# Mutating a minibinder against 4a-hydroxytetrahydrobiopterin dehydratase

The target was 4a-hydroxytetrahydrobiopterin dehydratase, an enzyme that helps recycle the cofactor tetrahydrobiopterin. Its site combined a helical face (H36, I37, L40, V43, E44, S47, L48 and I51) with a strand running from E58 to S62, flanked by the loop residues E54, F56, P57 and Y63.

Target sequence: MILKELLPYIEKELENFKDWKASEKSITKAFIFDSHINALKFVEAVSLEAISRESFPEIKLSYEKVELAFFSENDSDVFKQIDFIKKIEQFCDCYGLKFAPEKNI

The starting design was a 64-residue minibinder that paired its second strand with the target's strand and laid its helix across the helical face.

Starting binder: MEEEEEEEVITISATVVDDGKFTIKFIKNNGKDSKTVKDEAAKALRLLLRSIRIFLEEYKKKKQ

This is the structural model for those sequences.
């Protein structure tokens, strides 16, 4: 779906934001909040932004945890998704984001 | 079969996957003029999330 040559670009653009995973199929991240109410408020904020942008991630909600997955069919979707991700990173702190799980223990 | 006129639709679904886990998906049907559809989708989203919040608040009462 995504051209392989775009993967290095995506990884570079997302390097400043922790825990985003990029593949040829998707760009994903898990967020952990300090409460399920704040996780729901985050889901609402992301969803309203998605409707406005007409760019829709898959959202998995499990109490305090929210997983976002952006699936793209072409390279232009990827650029729009990165812009959307940057917006999400601007407001996710407003909802009491807890320390993200580290991959290295 | 007569073709019904397809309205632009944003479908929002919440699927319970496991105890307290929800998957929320958006599906956009076509690319016709969507200004009204965005407003209706936002209203539907808020109602859906309110329902999920009420559900989780009931579990909060039972946590003790």
């Amino acid at each position: 779906m995504i051209l392989k040559e775009l993967l290095p670009y995506i990884e570079k653009e997302l390097e400043n934001f922790k825990d985003w995973k990029a593949s040829e199929k998707s760009i994903t991240k898990a967020f952990i909040f300090d409460s399920h109410i704040n996780a729901l408020k985050f889901v609402e904020a992301v969803s309203l932004e998605a409707i406005s942008r007409e760019s829709f991630p898959e959202i998995k909600l499990s109490y305090e945890k929210v997983e976002l997955a952006f699936f793209s069919e072409n390279d232009s979707d990827v650029f729009k998704q990165i812009d959307f991700i940057k917006k999400i990173e601007q407001f996710c702190d407003c909802y009491g984001l807890k320390f993200a799980p580290e991959k290295n223990i | 079969m007569e073709e019904e006129e397809e309205e632009e639709v944003i479908t929002i679904s919440a699927t319970v996957v496991d105890d307290g886990k929800f998957t929320i998906k958006f599906i956009k049907n076509n690319g016709k003029d969507s200004k009204t559809v965005k407003d209706e989708a936002a209203k539907a989203l808020r109602l859906l999330l309110r329902s999920i919040r009420i559900f989780l608040e009931e579990y909060k009462k039972k946590k003790q």

All structures and binding effects described here came from prediction, with none measured at the bench. Each mutant was made from the baseline, the best design up to that point, and compared with it.

## K62R

Binder K62, near the end of the helix, had no steady contact with the target. With arginine there, predicted binding was essentially unchanged, and the baseline stayed. R62 found no lasting partner either, so exchanging one positive side chain for another outside the interface probably mattered little.

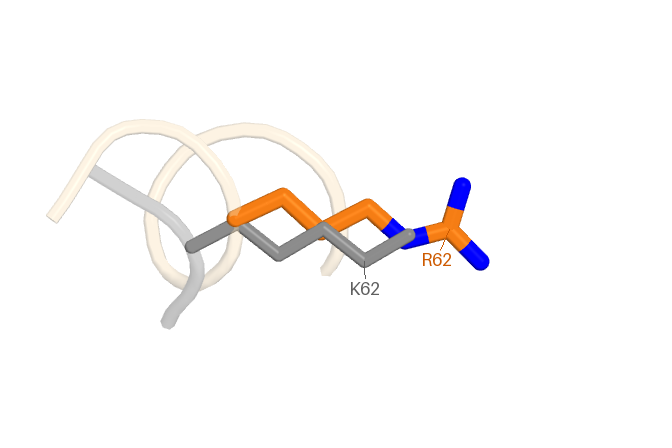
K62R, with the old side chain in gray and the new in orange; target residues are blue in these close-ups, but none lay near enough to appear here. In every panel, a dashed line is a polar contact in that particular model; some don't hold up in repeat predictions, and the text doesn't count them.

## F22N

Binder F22, in the second strand, hydrogen-bonded to target L61, backbone to backbone. The asparagine mutant ranked far worse and could not be placed reliably on the target. Asparagine has the same backbone groups, but it is small, polar and a poor strand former, so it may have unsettled the structure that presented them.

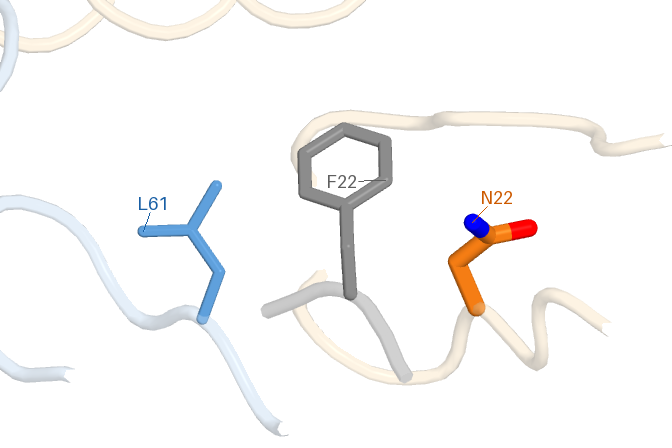
F22N laid onto the baseline pose, beside target L61.

## K60Y

Binder K60, late in the helix, rested against target H36. Tyrosine made no real difference to computed binding and was not kept. Its ring lay against target Y63, while binder L56 shifted from target H36 to L61 and binder E57 reached H36. The contacts seem to have been rearranged without net gain.

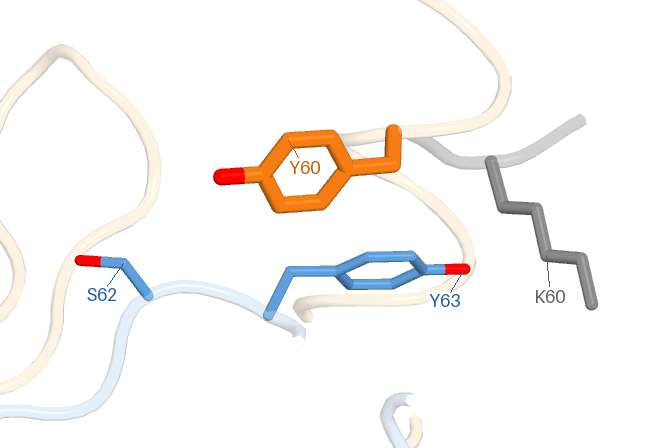
K60Y near target S62 and Y63, with the old binder laid onto the new pose.

## K21D

At the start of the pairing strand, binder K21 touched target S62. Reversing its charge with aspartate left predicted affinity about level, so lysine stayed. D21 formed a hydrogen bond with S62, but such a bond may earn little where water can satisfy both partners equally well.

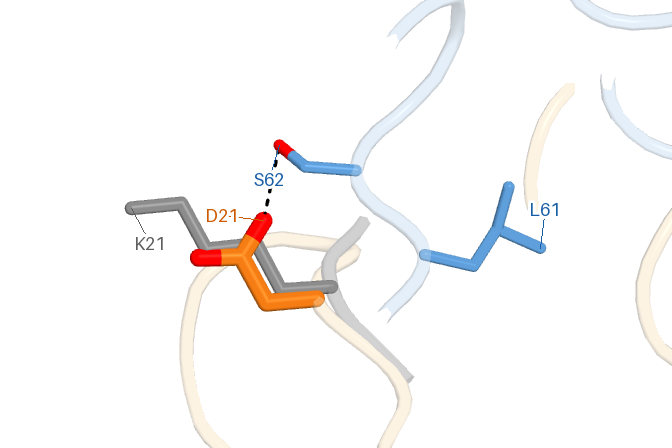
K21D with target L61 and S62.

## K21E

Glutamate next replaced the same binder lysine beside target S62. This mutant also ranked alongside the baseline and was set aside. E21 kept the contact with S62, while binder L56 and K60 lost theirs with target H36. The sign of the charge at position 21 apparently counted for little.

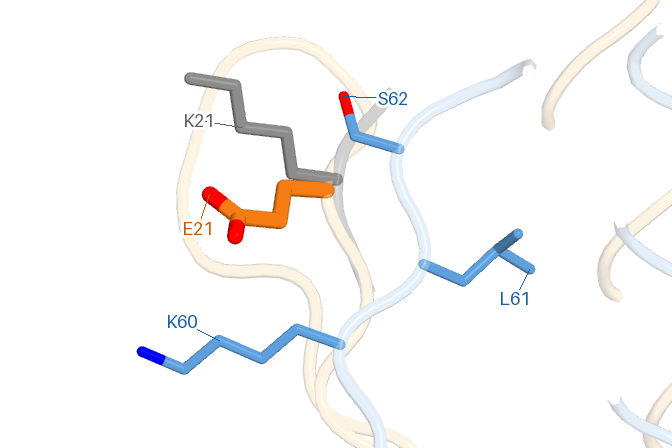
K21E with target K60, L61 and S62.

## F26Y

Binder F26, farther along the strand, nestled against target S47, I51 and F56. Computed binding went down sharply with tyrosine, and no trustworthy pose emerged. The only addition was a hydroxyl, which suggests that this largely nonpolar patch lacked either the room or a hydrogen-bonding partner for it.

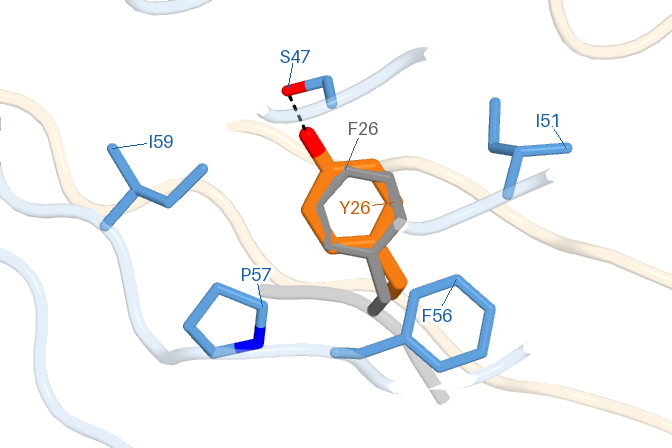
F26Y among target S47, I51, F56, P57 and I59.

## K21V

Binder K21, still leaning on target S62, was changed to valine. The mutant came out ahead in the prediction and became the baseline. V21 touched the same serine, while contacts between binder L45 and target I51, and between binder K60 and target H36, dropped away. The contacts therefore did not explain the gain. Valine favors strands more than lysine, aspartate or glutamate does, and may have steadied the pairing edge.

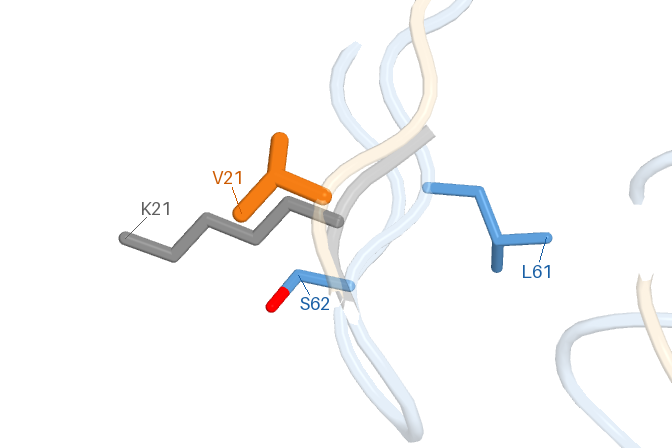
K21V with target L61 and S62.

## L56I

In the new baseline, L56 on the binder's helix lay against target Y63. Isoleucine left predicted binding much as it was and was not adopted. I56 reached target H36 and L61 as well as Y63, and binder K60 gained a hydrogen bond to H36. A broader set of contacts did not by itself improve the ranking.

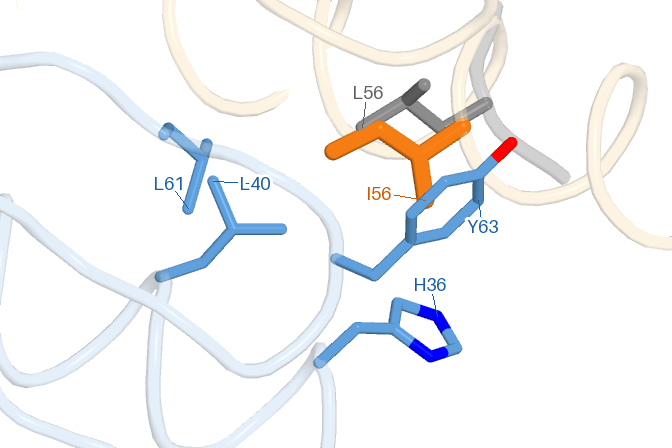
L56I with target H36, L40, L61 and Y63.

## I10V

Binder I10, in the first strand, only grazed target I51. When it was shortened to valine, predicted affinity was much lower. V10 now touched target F56, which hardly accounted for so large a loss. The missing methyl group may have supported the binder's own packing behind the interface.

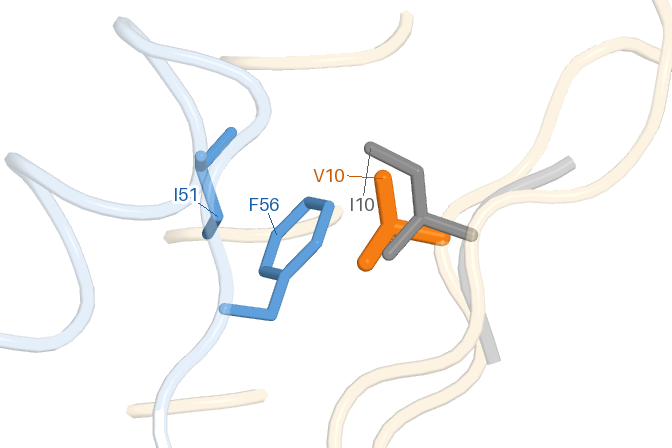
I10V near target I51 and F56.

## K60W

Binder K60 by now made only glancing contact with target Y63. The tryptophan mutant came out roughly even in the prediction, so the baseline held. W60 settled against Y63, and binder L56 picked up target L61. As with tyrosine, a large ring here seemed to be tolerated without being useful.

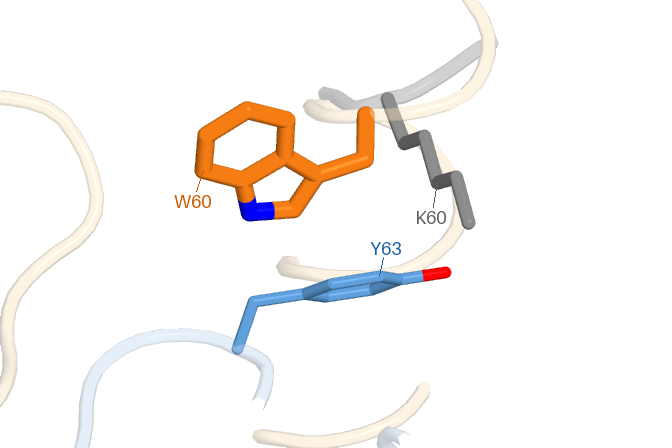
K60W beside target Y63.

## F22Q

Glutamine was tried in place of binder F22, the backbone partner of target L61. Predicted binding was far weaker, and the binder's placement became uncertain. With a longer amide failing as asparagine had, the likely problem was the loss of a bulky hydrophobic side chain.

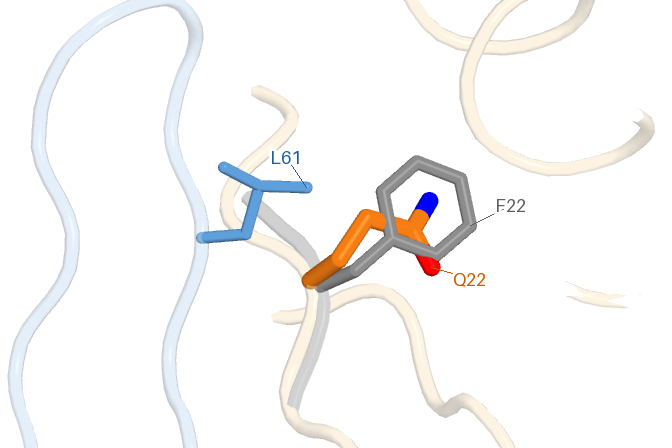
F22Q beside target L61.

## I24K

Binder I24 continued the strand pairing through a backbone hydrogen bond with target I59. The lysine mutant fell far behind in the prediction and had no dependable pose. Side chains alternate along a strand, so position 24 shared a face with binder F22 and F26. A charge among those hydrophobic neighbors was probably costly to bury.

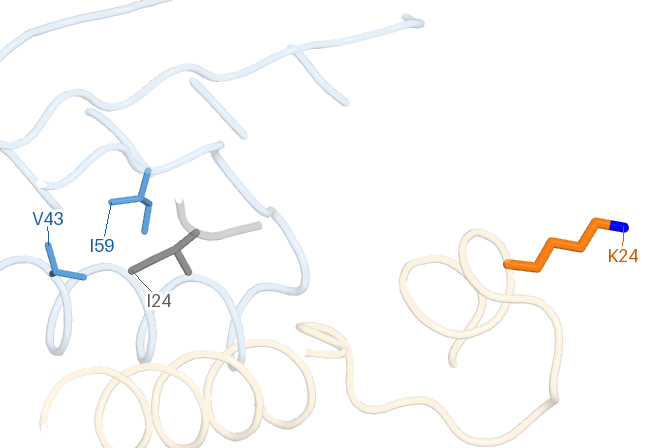
I24K laid onto the baseline pose, near target V43 and I59.

## F22L

Binder F22, with its backbone bond to target L61, was then replaced by leucine. The mutant ranked worse, though less severely than those with amides. L22 preserved the bond, and binder L56 gained contact with L61. Hydrophobic character seemed enough to hold the pose, while the larger, flat phenylalanine presumably filled the space better.

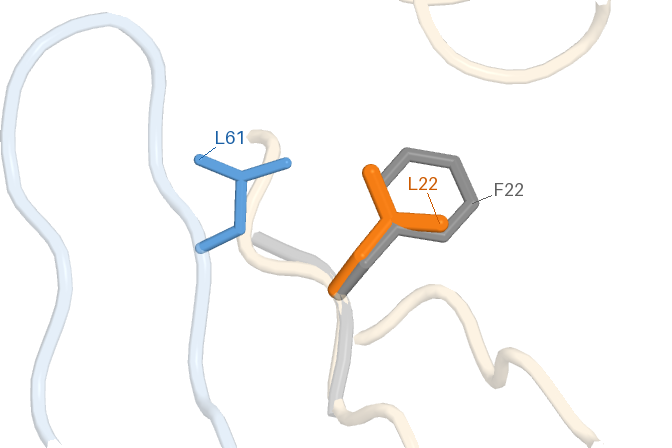
F22L beside target L61.

## L45Y

From the middle of the binder's helix, L45 pressed against target S47 and L48. Tyrosine sent computed binding steeply down and left no convincing model of the complex. Its long, rigid ring and polar tip probably could not fit where the two helices met closely.

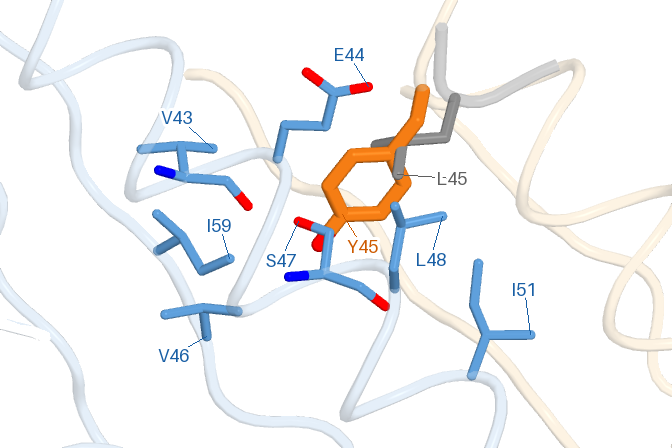
L45Y laid onto the baseline pose, among target V43, E44, V46, S47, L48, I51 and I59.

## L56Q

Binder L56, lying against target Y63, was changed to glutamine. Predicted affinity was much higher, and this mutant became the baseline, retaining V21. Q56 hydrogen-bonded to target H36 and to the backbone of target L61, made a hydrogen bond involving backbone with Y63, and nestled against H36 and Y63. Binder K38 lost its bond to the backbone of target S52, and binder A41 lost touch with target I51.

Isoleucine had reached the same three target residues without benefit, so the gain probably came from the amide. Able both to donate and to accept hydrogen bonds, it could link the target's helix to the end of its strand, as neither hydrocarbon side chain could.

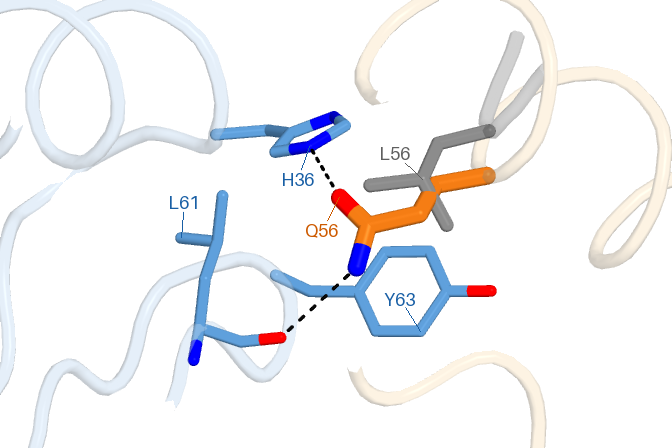
L56Q with target H36, L61 and Y63.

## K60H

Binder K60, now resting on target Y63, was replaced by histidine. Predicted binding was stronger, and the mutation was kept. H60 stayed against Y63, and binder E57 gained close contact and a hydrogen bond with that tyrosine. Binder Q56 kept its hydrogen bond to target H36 but no longer packed against H36 or Y63.

The compact ring may have left room for E57 to approach. Tyrosine and tryptophan had been tried before Q56 was present, however, so histidine's advantage could have reflected its new surroundings as much as its size.

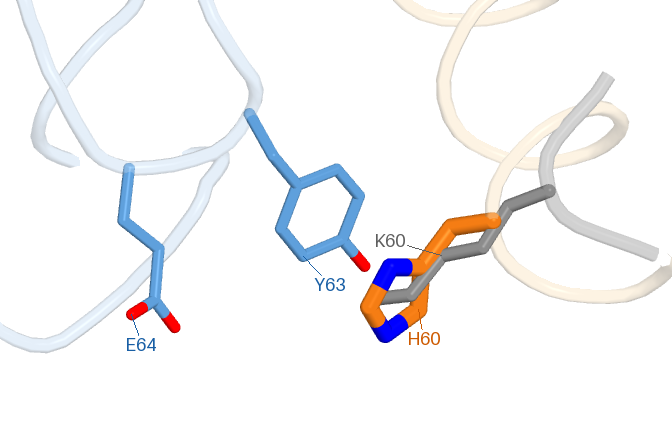
K60H with target Y63 and E64.

## What the target wants from a binder

The best design carried K21V, L56Q and K60H. It ranked far better than the start, and its interface was predicted with confidence.

Final binder: MEEEEEEEVITISATVVDDGVFTIKFIKNNGKDSKTVKDEAAKALRLLLRSIRIFQEEYHKKKQ

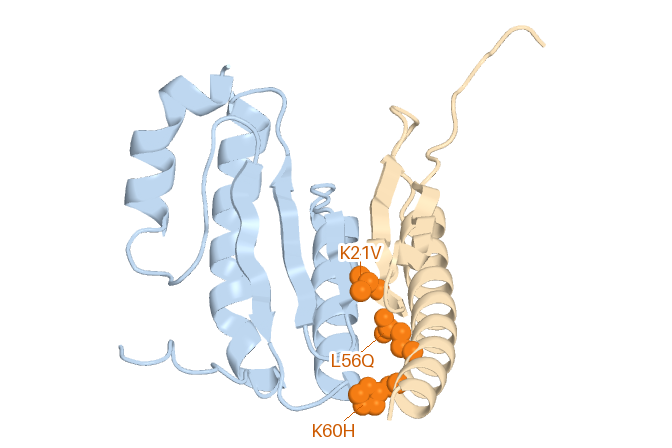
The final complex, with the target in pale blue, the binder in pale orange and the mutated side chains as orange spheres.

The predictions favored a binder strand paired with target I59 and L61, with hydrophobic side chains along one face: phenylalanine at 22, isoleucine at 24 and phenylalanine at 26, the last against target S47, I51 and F56. They also favored binder L45 against target S47 and L48, isoleucine at binder position 10, and valine over the charged residues tried at 21.

Around that core, binder K25, K38 and R46 formed salt bridges with target E58, E54 and E44, respectively, and binder L49 covered target L40 and V43, although none was tested by mutation. Near target H36, L61 and Y63, the predictions preferred polar side chains, above all glutamine at binder position 56, accompanied by histidine at 60.

The changes to avoid, on this computed evidence, were polar or charged residues at binder positions 22 and 24, smaller hydrophobic ones at 10 and 22, and tyrosine at 26 or 45.